# Mutating a minibinder against an acyl-ACP thioesterase

The target is an acyl-ACP thioesterase from Gammaproteobacteria.

Target sequence: MNNYHFPIQVVAADIDEMGHVNNARYVNWMQDAATAHWVNITSAQQRSNYLWVVRRHQIDYLRPALMGDALVCQTWVDNCRGALCTRHYRITRGEELLLRAYSQWCMIGNINKQARPMRIPKDIVALFAKAP

Starting binder: MKIKISEDEAEAVLFFIEGPGVDVDNLSDEAYNRGEKIALIILDKFEKASEEKKKKFDDVLASNITIVGPLQIEVSKEGVKKVAKFLEKFLEEN

Predicted complex (target, then binder):
């Protein structure tokens, strides 16, 4: 499984009036990690052919992140099924698990001159499955 | 082409034609994969159809689905049944 590690530095703009990271900010970090992983394993030519639309996020907020925390978002993709796949996320502070999540993503391609769900190509599935 | 299309296969066809908002999570792999193949055949025949046939196709889908956002639709169980029968007829006639 291709596992990607995305570093995150918590800054003042991330903090709400409760002194914790705003819950919506975690979704932005998940999206940033997903994008970084996708860019890391693909070429620009591959990326020009495909788009992704999220269908669902499921997020467990286990522990709050705090001002000044250095976090890592670990992310990987599995369960590719036609146009759909599952992306997983774990955000940690050292050994502490702060967030566990998954998203269902749909690949979009040009099918008969329109943007439509498209079966994830075997070479892309292989990139997600390949151990670093 | 004369084939039967189940309600589950029609849902898969709608997913691949209309967008990722159609709920396909509980479909068997067989229905999902067959629905994909059927959708590609339908899109090919639709592309080659007259403008009159394209409009009729679009009108039938519009009568049985609700567009709720970009790449998102809602369809009732009854709507899926009607779409399945229409798609069977479309394939037989084209």
């Amino acid at each position: 499984m291709n596992n990607y590690h995305f570093p995150i530095q918590v800054v003042a703009a991330d903090i709400d009036e409760m002194g914790h990271v705003n819950n919506a900010r975690y979704v932005n970090w998940m999206q940033d990690a997903a994008t970084a992983h996708w860019v890391n394993i693909t070429s620009a030519q591959q990326r020009s052919n495909y788009l992704w639309v999220v269908r669902r996020h499921q997020i467990d907020y286990l522990r709050p992140a705090l001002m000044g925390d250095a976090l890592v978002c670990q992310t990987w993709v599995d369960n590719c099924r036609g146009a759909l796949c599952t992306r997983h996320y774990r955000i940690t502070r050292g050994e502490e698990l702060l967030l566990r999540a998954y998203s269902q993503w749909c690949m979009i391609g040009n099918i008969n001159k329109q943007a439509r769900p498209m079966r994830i190509p075997k070479d892309i599935v292989a990139l997600f499955a390949k151990a670093p | 082409m004369k084939i039967k299309i189940s309600e589950d296969e029609a849902e898969a066809v709608l997913f691949f034609i209309e967008g990722p908002g159609v709920d396909v999570d509980n479909l068997s792999d067989e229905a999902y994969n067959r629905g994909e193949k059927i959708a590609l055949i339908i899109l090919d025949k639709f592309e080659k159809a007259s403008e009159e046939k394209k409009k009729k196709f679009d009108d039938v889908l519009a009568s049985n689905i609700t567009i709720v956002g970009p790449l998102q639709i809602e369809v009732s169980k009854e709507g899926v049944k009607k779409v399945a029968k229409f798609l069977e007829k479309f394939l037989e006639e084209n």

All structures and binding effects here come from computed models of the complex, not from measurements.

## 1. E11K+N33D

The binder's Glu11 has no steady target contact, while its Asn33 hydrogen-bonds to target Arg119. Is E11K+N33D predicted to bind more poorly than the template, meaning the best design so far?

No, it is predicted to bind about equally, so the starting design remains the template. Asp33 forms a salt bridge with Arg119, Lys11 makes no lasting contact, and binder Pro20 slips off target Val53. Trading one exposed polar interaction for another may gain little.

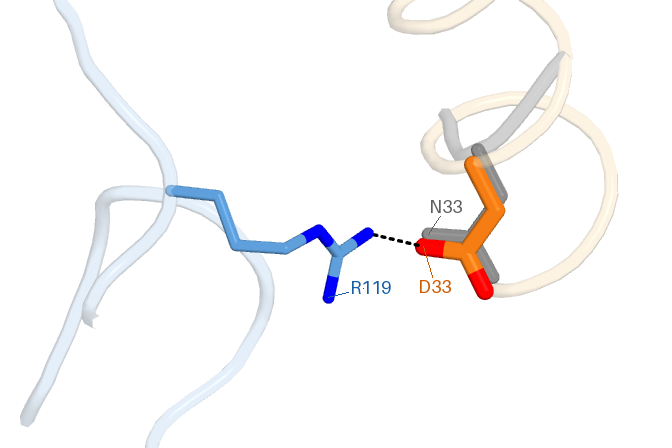
N33D beside target Arg119, with the old side chain gray, the new one orange and the target's residues blue. Throughout, dashed lines are the polar contacts of just the one model drawn; a bond that most other predictions lack is treated as absent in the text.

## 2. P20R+V24L+L43H+E47I

Binder Pro20 rests against target Val53, Arg55, Cys106, Ile108 and Pro117, and its backbone hydrogen-bonds to Arg55. Leu43 lies against target Arg116, with a backbone hydrogen bond to Asn112; Val24 and Glu47 only graze the target. Would the modelled binder bind better or worse after these mutations?

Far worse, with no reliable placement on the target. Arginine at 20 is a plausible culprit, putting positive charge on a mostly nonpolar patch beside Arg55.

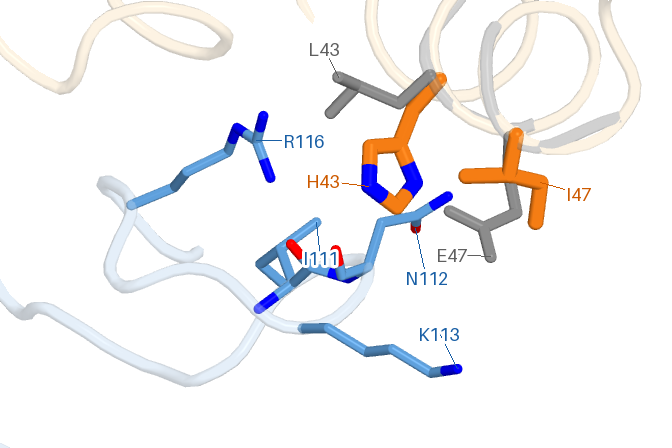
L43H and E47I, overlaid on the template's pose, near target Ile111, Asn112, Lys113 and Arg116.

## 3. G21N+D25N+L43A+D44E

Binder Asp25 forms salt bridges with target Arg55 and Arg56 and hydrogen-bonds to Gln104. Leu43 contacts target Asn112 and Arg116, Asp44 brushes Asn112, and Gly21 has no steady partner. Is this mutant expected to bind more or less avidly?

Much less avidly, it seems, and its position becomes uncertain. Asparagine lacks the charge that pairs Asp25 with the arginines, and alanine offers Arg116 less surface; either could contribute.

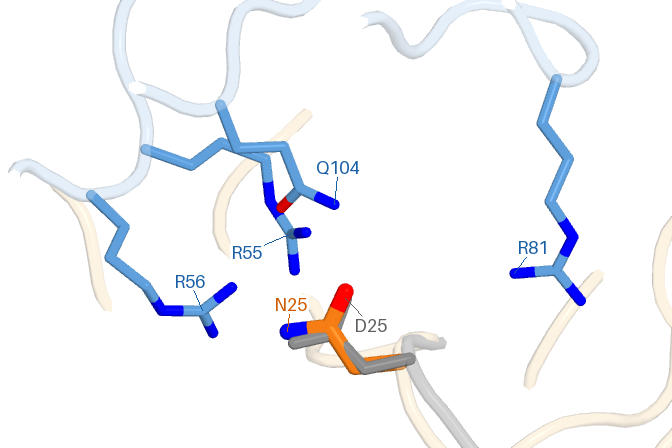
D25N, overlaid on the template's pose, with target Arg55, Arg56, Arg81 and Gln104.

## 4. F16Y+D44N

Phe16, in the binder's first helix, leans on target Pro117, and Asp44, in its second, skims target Asn112. How does predicted binding shift, if at all, with F16Y+D44N?

It shifts upward, and this mutant becomes the template. Tyr16 keeps Pro117, adds packing against target Ala83 and hydrogen-bonds to that residue's backbone. Binder Phe15 also reaches target Cys106. Asn44 stays marginal, so the added hydroxyl is the likelier explanation, though it is not tested alone.

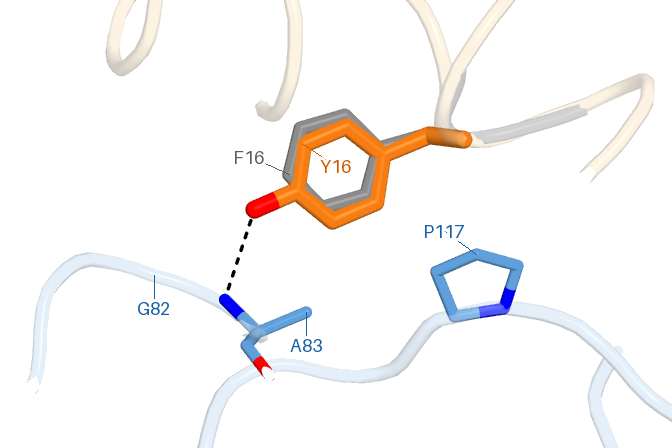
F16Y with target Gly82, Ala83 and Pro117.

## 5. Y16L+P20D

Binder Tyr16 engages target Ala83 and Pro117, while Pro20 sits among target Arg55, Cys106, Ile108 and Pro117. Going by the predictions, should Y16L+P20D be avoided?

Yes, predicted binding drops sharply and no dependable complex emerges. Leucine has neither ring nor hydroxyl, and aspartate, despite the nearby Arg55, probably suits the nonpolar surface poorly.

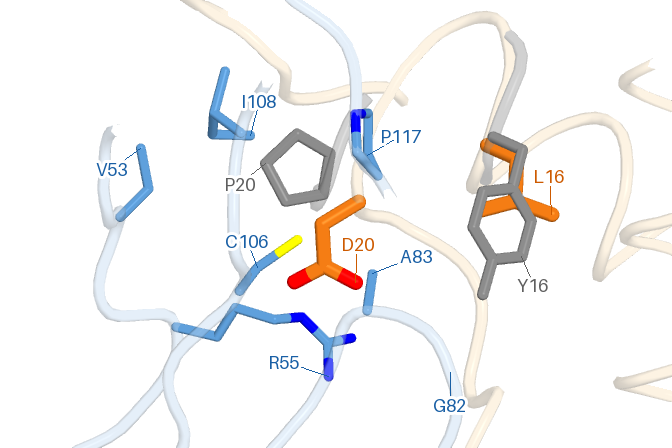
P20D and Y16L, overlaid on the template's pose, with target Val53, Arg55, Ala83, Cys106, Ile108 and Pro117.

## 6. P20M+D23N+D29S+L43N

Binder Pro20 occupies the patch around target Cys106, and Asp23 grazes target Arg55. Asp29 forms a salt bridge with target Arg81, and Leu43 meets target Asn112 and Arg116. Is this mutant a poorer predicted binder than the template?

Yes, a far poorer one, whose docking is unresolved. Methionine is nonpolar but lacks proline's backbone restraint, and serine cannot keep the salt bridge. These possible costs cannot be separated.

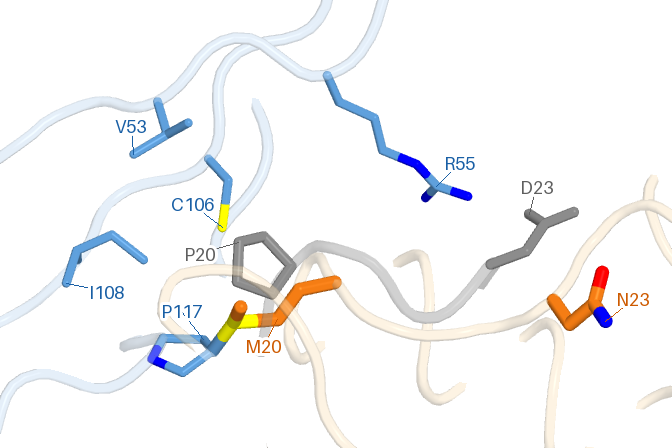
P20M and D23N near target Val53, Arg55, Cys106, Ile108 and Pro117.

## 7. V13I+Y16F+I65L+L71Y

Binder Tyr16 contacts target Ala83 and Pro117, and Leu71 touches target Val53. Val13 and Ile65 have no regular partners on the target. Would predicted binding be better or worse after these mutations?

Much worse. Phe16 retains only Pro117, and Tyr71 loses Val53. Ile13 and Leu65 add no contacts, though binder Ser28 gains a backbone hydrogen bond to target Arg81. The losses at 16 and 71 may both matter.

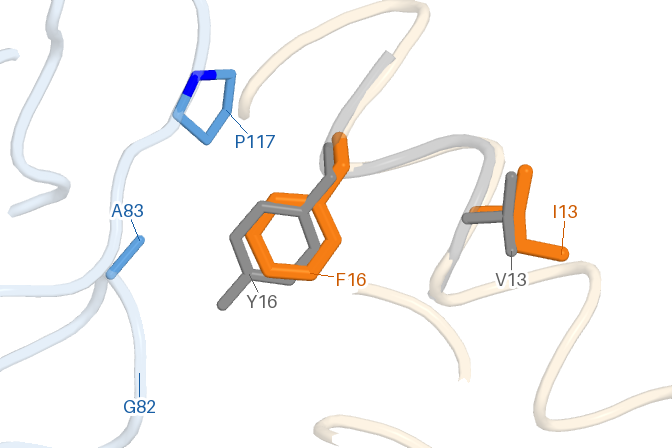
Y16F and V13I near target Gly82, Ala83 and Pro117.

## 8. D25G+Y32F

Binder Asp25 pairs with target Arg55 and Arg56. Tyr32 lies against target Arg81 and Gly82 and hydrogen-bonds to the backbone of Arg81 and Ala83. After D25G+Y32F, does the modelled binder bind more or less avidly?

Far less avidly, and the model cannot place it with confidence. Removing the carboxylate and the hydroxyl together presumably weakens polar anchoring on both a target strand and a target loop.

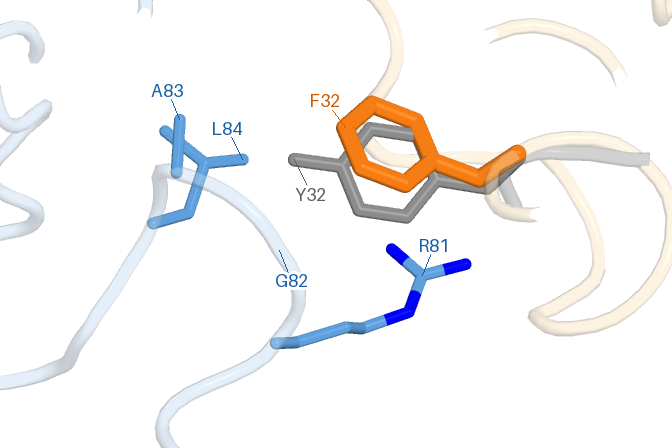
Y32F, overlaid on the template's pose, with target Arg81, Gly82, Ala83 and Leu84.

## 9. N33D+F57V+D58N+V68K

Binder Asn33 hydrogen-bonds to target Arg119, whereas Phe57, Asp58 and Val68 make no steady target contact. Which way, if any, does this mutant move predicted binding?

Upward, making it the new template. Asp33 now forms a salt bridge with target Arg81, and the other new residues remain without contacts. Binder Phe15, Asp29 and Tyr32 gain packing on target Arg55, Arg81 and Leu84, respectively, while the binder–target contacts Phe15–Ala83, Asp25–Gln104 and Leu27–Arg81 fade. An acid suits this arginine-rich area, but N33D brought no gain in mutant 1, so it cannot simply take the credit.

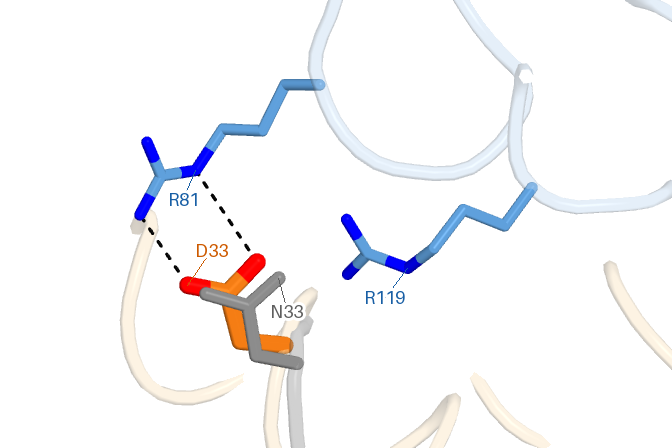
N33D with target Arg81 and Arg119.

## 10. E11K+E18K+F46Y+E47D

Glu47, in the binder's second helix, only brushes target Asn112. Binder Glu11, Glu18 and Phe46 have no lasting target contacts. Do the predictions argue for avoiding this set of mutations?

No, it boosts predicted binding and becomes the template. Asp47 nestles against Asn112 and hydrogen-bonds to it, perhaps because the shorter side chain positions its carboxylate better. Lys11, Lys18 and Tyr46 form no steady contacts, but could contribute indirectly.

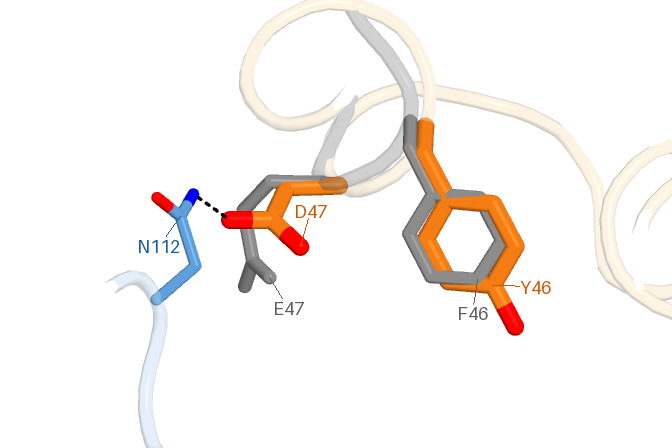
E47D and F46Y near target Asn112.

## 11. Y16N+P20K+D29E+D47N

Binder Tyr16 contacts target Ala83 and Pro117, and Pro20 the patch beside target Arg55. Asp29 pairs with target Arg81, and Asp47 with target Asn112. Is this mutant computed to be a poorer binder than the template?

Yes, by a wide margin, and it finds no convincing binding mode. The changes at 29 and 47 are chemically modest; losing the ring at 16 and placing lysine beside Arg55 look more disruptive.

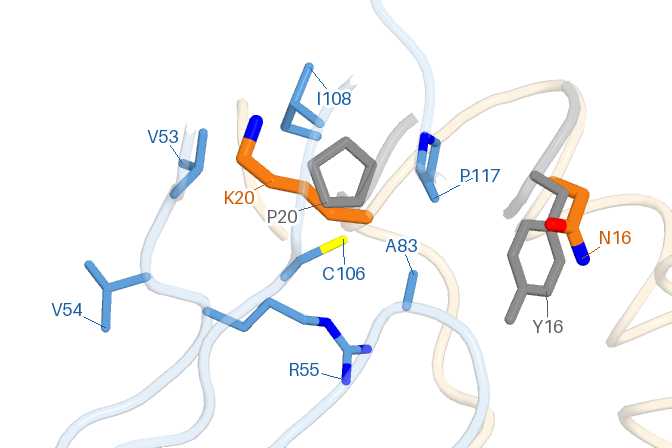
P20K and Y16N with target Val53, Arg55, Ala83, Cys106, Ile108 and Pro117.

## 12. V13I+Y16F+D47E+G79S

Binder Tyr16 hydrogen-bonds to the backbone of target Ala83, and Asp47 to target Asn112. Val13 and Gly79 lack steady target contacts. Should we expect better or worse binding after these mutations?

Worse, according to the prediction. Phe16 again holds only Pro117, Glu47 merely grazes Asn112, and Ile13 and Ser79 gain no partners. Undoing the hydrogen bonds gained in mutants 4 and 10 probably explains the decline, although V13I accompanies both reversions to Phe16 and may share the blame.

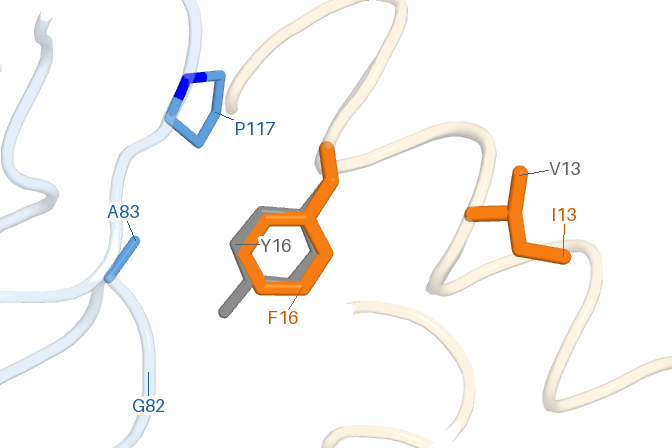
Y16F and V13I beside target Gly82, Ala83 and Pro117.

## 13. F15Y+Y32L+A49F+L71Y

Binder Phe15 fits against target Ala83, Leu84, Cys106 and Pro117, and Tyr32 against the target stretch from Arg81 to Leu84. Leu71 meets target Val53; Ala49 has no steady contact. Is predicted binding more or less avid in this mutant?

Far less avid, with no trustworthy orientation. Unlike position 16, position 15 may offer a hydroxyl no partner. Leucine at 32 also gives up tyrosine's hydrogen bonding, so the cause stays open.

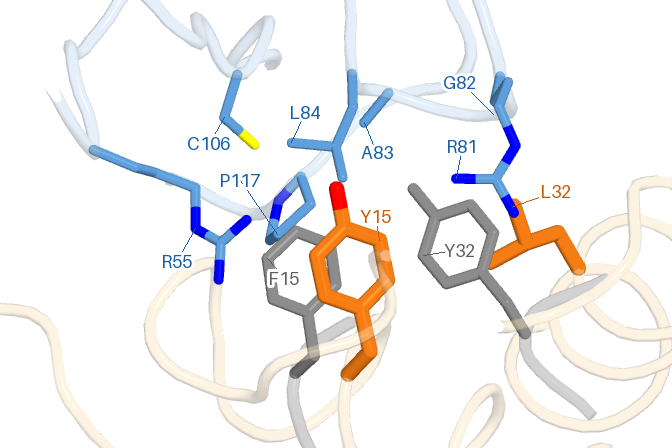
F15Y and Y32L with target Arg81, Gly82, Ala83, Leu84, Cys106 and Pro117.

## 14. Y16N+V22Y+E36M+L43W

Binder Tyr16 touches target Ala83 and Pro117, and Val22 hydrogen-bonds through its backbone to target Arg55. Glu36 lies along target Arg119 in a salt bridge, and Leu43 rests on target Arg116. How, if at all, does modelled binding shift?

It shifts steeply downward, leaving the arrangement of the complex in doubt. Likely costs include the lost ring at 16 and the lost charge at 36, while the new aromatics may crowd the interface.

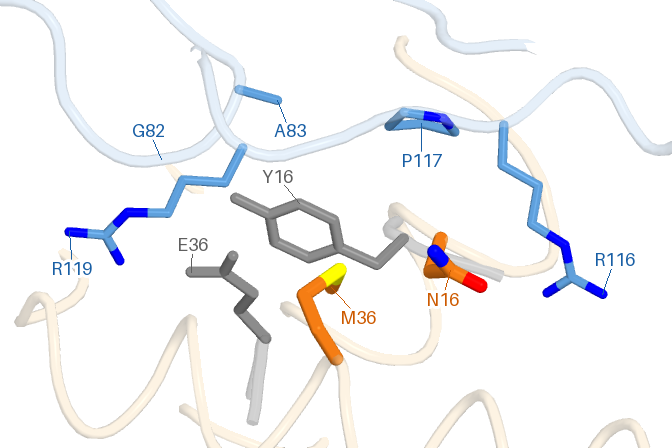
Y16N and E36M with target Gly82, Ala83, Arg116, Pro117 and Arg119.

## 15. I17D+P20F+Y32W+E36Y

Binder Ile17 makes a backbone hydrogen bond to target Arg116, and Pro20 covers the patch around target Cys106. Tyr32 hydrogen-bonds to the target backbone at Arg81 and Ala83, and Glu36 pairs with target Arg119. On the predictions, is this a combination to avoid?

Yes, computed binding falls a long way. Asp17 gains a salt bridge with Arg116, and Phe20 reaches Val53 but loses Ile108 and Pro117. Trp32 and Tyr36 keep their packing without the hydrogen bonds or salt bridge. Binder Tyr16 also leaves Ala83 and touches target Met118. Bigger rings apparently cannot replace well-placed polar groups and a compact fit.

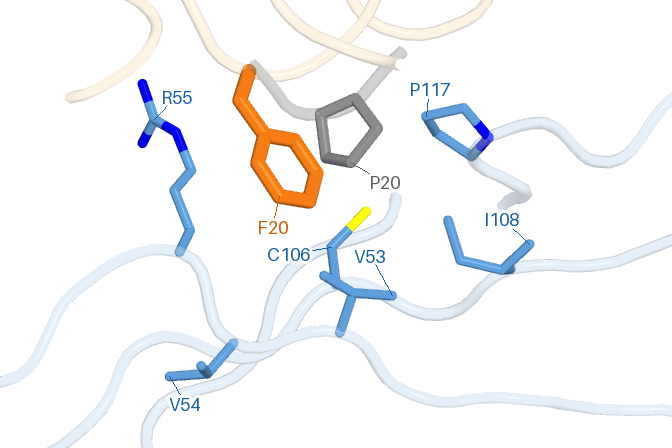
P20F with target Val53, Val54, Arg55, Cys106, Ile108 and Pro117.

## 16. P20K+E36D

Binder Pro20 contacts target Arg55, Cys106, Ile108 and Pro117, while Glu36 forms its salt bridge with target Arg119. Is P20K+E36D expected to bind more poorly than the template?

Yes, much more poorly in the prediction, with no settled position. Aspartate keeps the charge at 36 but may fall short of Arg119. Lysine at 20 is the more drastic change, and probably the larger problem.

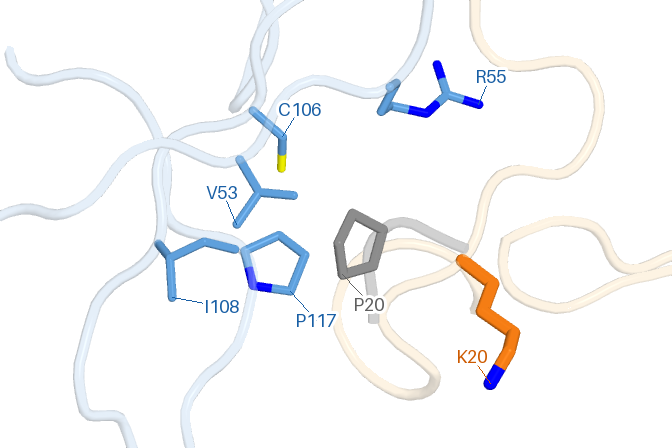
P20K with target Val53, Arg55, Cys106, Ile108 and Pro117.

## 17. V24A+E36M+L40F+L71F

Binder Val24 skims target Arg55 and Leu84, and Leu40 skims target Ile111. Glu36 pairs with target Arg119, and Leu71 leans on target Val53. Would these mutations make computed binding better or worse?

Far worse, and the modelled placement is unreliable. Methionine cannot form the salt bridge, and the phenylalanines may be too bulky, though no single cause is established.

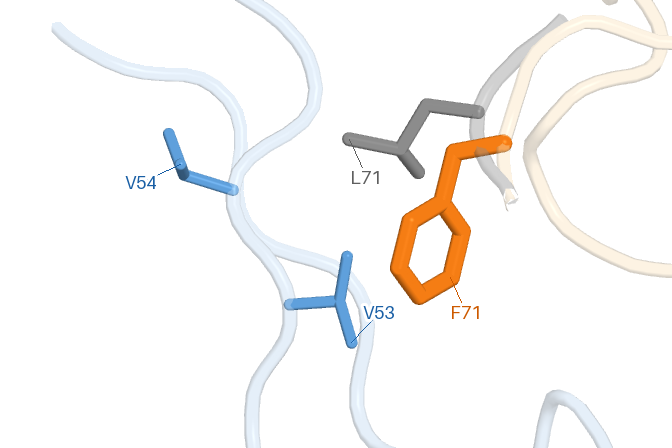
L71F, overlaid on the template's pose, with target Val53 and Val54.

## 18. V22F+D23E+Y32L+L40M

The backbone of binder Val22 hydrogen-bonds to target Arg55, which Asp23 only brushes. Tyr32 engages target Arg81 through Leu84, and Leu40 grazes target Ile111. Is this mutant predicted to bind more or less avidly?

Less avidly, it seems. Phe22 keeps the backbone bond, Glu23 forms salt bridges with target Arg55 and Arg56, and Met40 settles against Ile111. Elsewhere, the binder–target pairs Asp25–Gln104, Leu27–Arg81 and Asp33–Arg119 form, while Asp29 stops packing against Arg81. Leu32 retains only packing on Arg81, and the loss of tyrosine's hydrogen bonds and broader fit plausibly outweighs the gains.

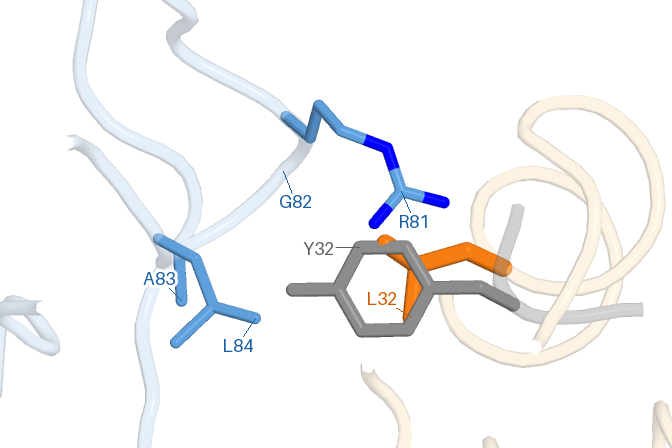
Y32L with target Arg81, Gly82, Ala83 and Leu84.

## The resulting design

The best design is mutant 10, which also carries the mutations of mutants 4 and 9. It is predicted to bind far better than the start, with a confidently modelled interface.

Final binder: MKIKISEDEAKAVLFYIKGPGVDVDNLSDEAYDRGEKIALIILNKYDKASEEKKKKVNDVLASNITIKGPLQIEVSKEGVKKVAKFLEKFLEEN

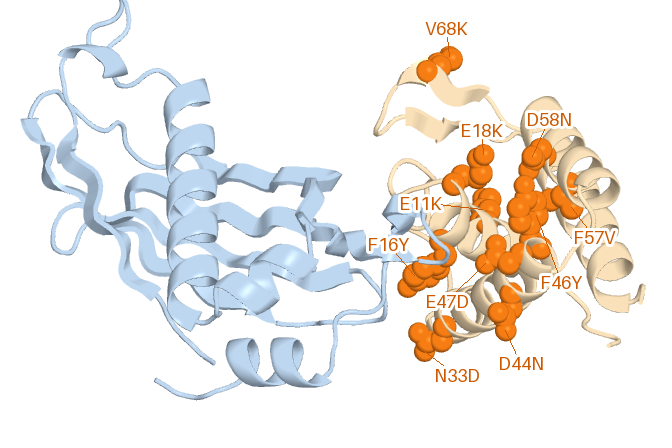
The whole final complex, with the target pale blue, the binder pale orange and side chains that differ from the start as orange spheres.

## What this target wants

The predictions favor a compact nonpolar center: binder Phe15 and Pro20 covering the surface around target Cys106 and Pro117, with Leu71 against target Val53 and Leu43 against target Arg116. Backbone hydrogen bonds from binder Ile17 to Arg116, and from Pro20 and Val22 to target Arg55, help locate it. Tyrosines at binder positions 16 and 32 supply both a ring for packing and a hydroxyl for the target's loop backbone around Ala83.

Around this center they favor acids: binder Asp25 for target Arg55 and Arg56, Asp29 for Arg81, Glu36 for Arg119 and the short Asp47 for Asn112.

They disfavor replacing Pro20, whether with charged or bulky residues, removing either tyrosine's hydroxyl, neutralizing Asp25 or Glu36, swapping out Leu43, and putting an aromatic at 71. Because mutations always come in groups, each preference is an inference from the overall pattern.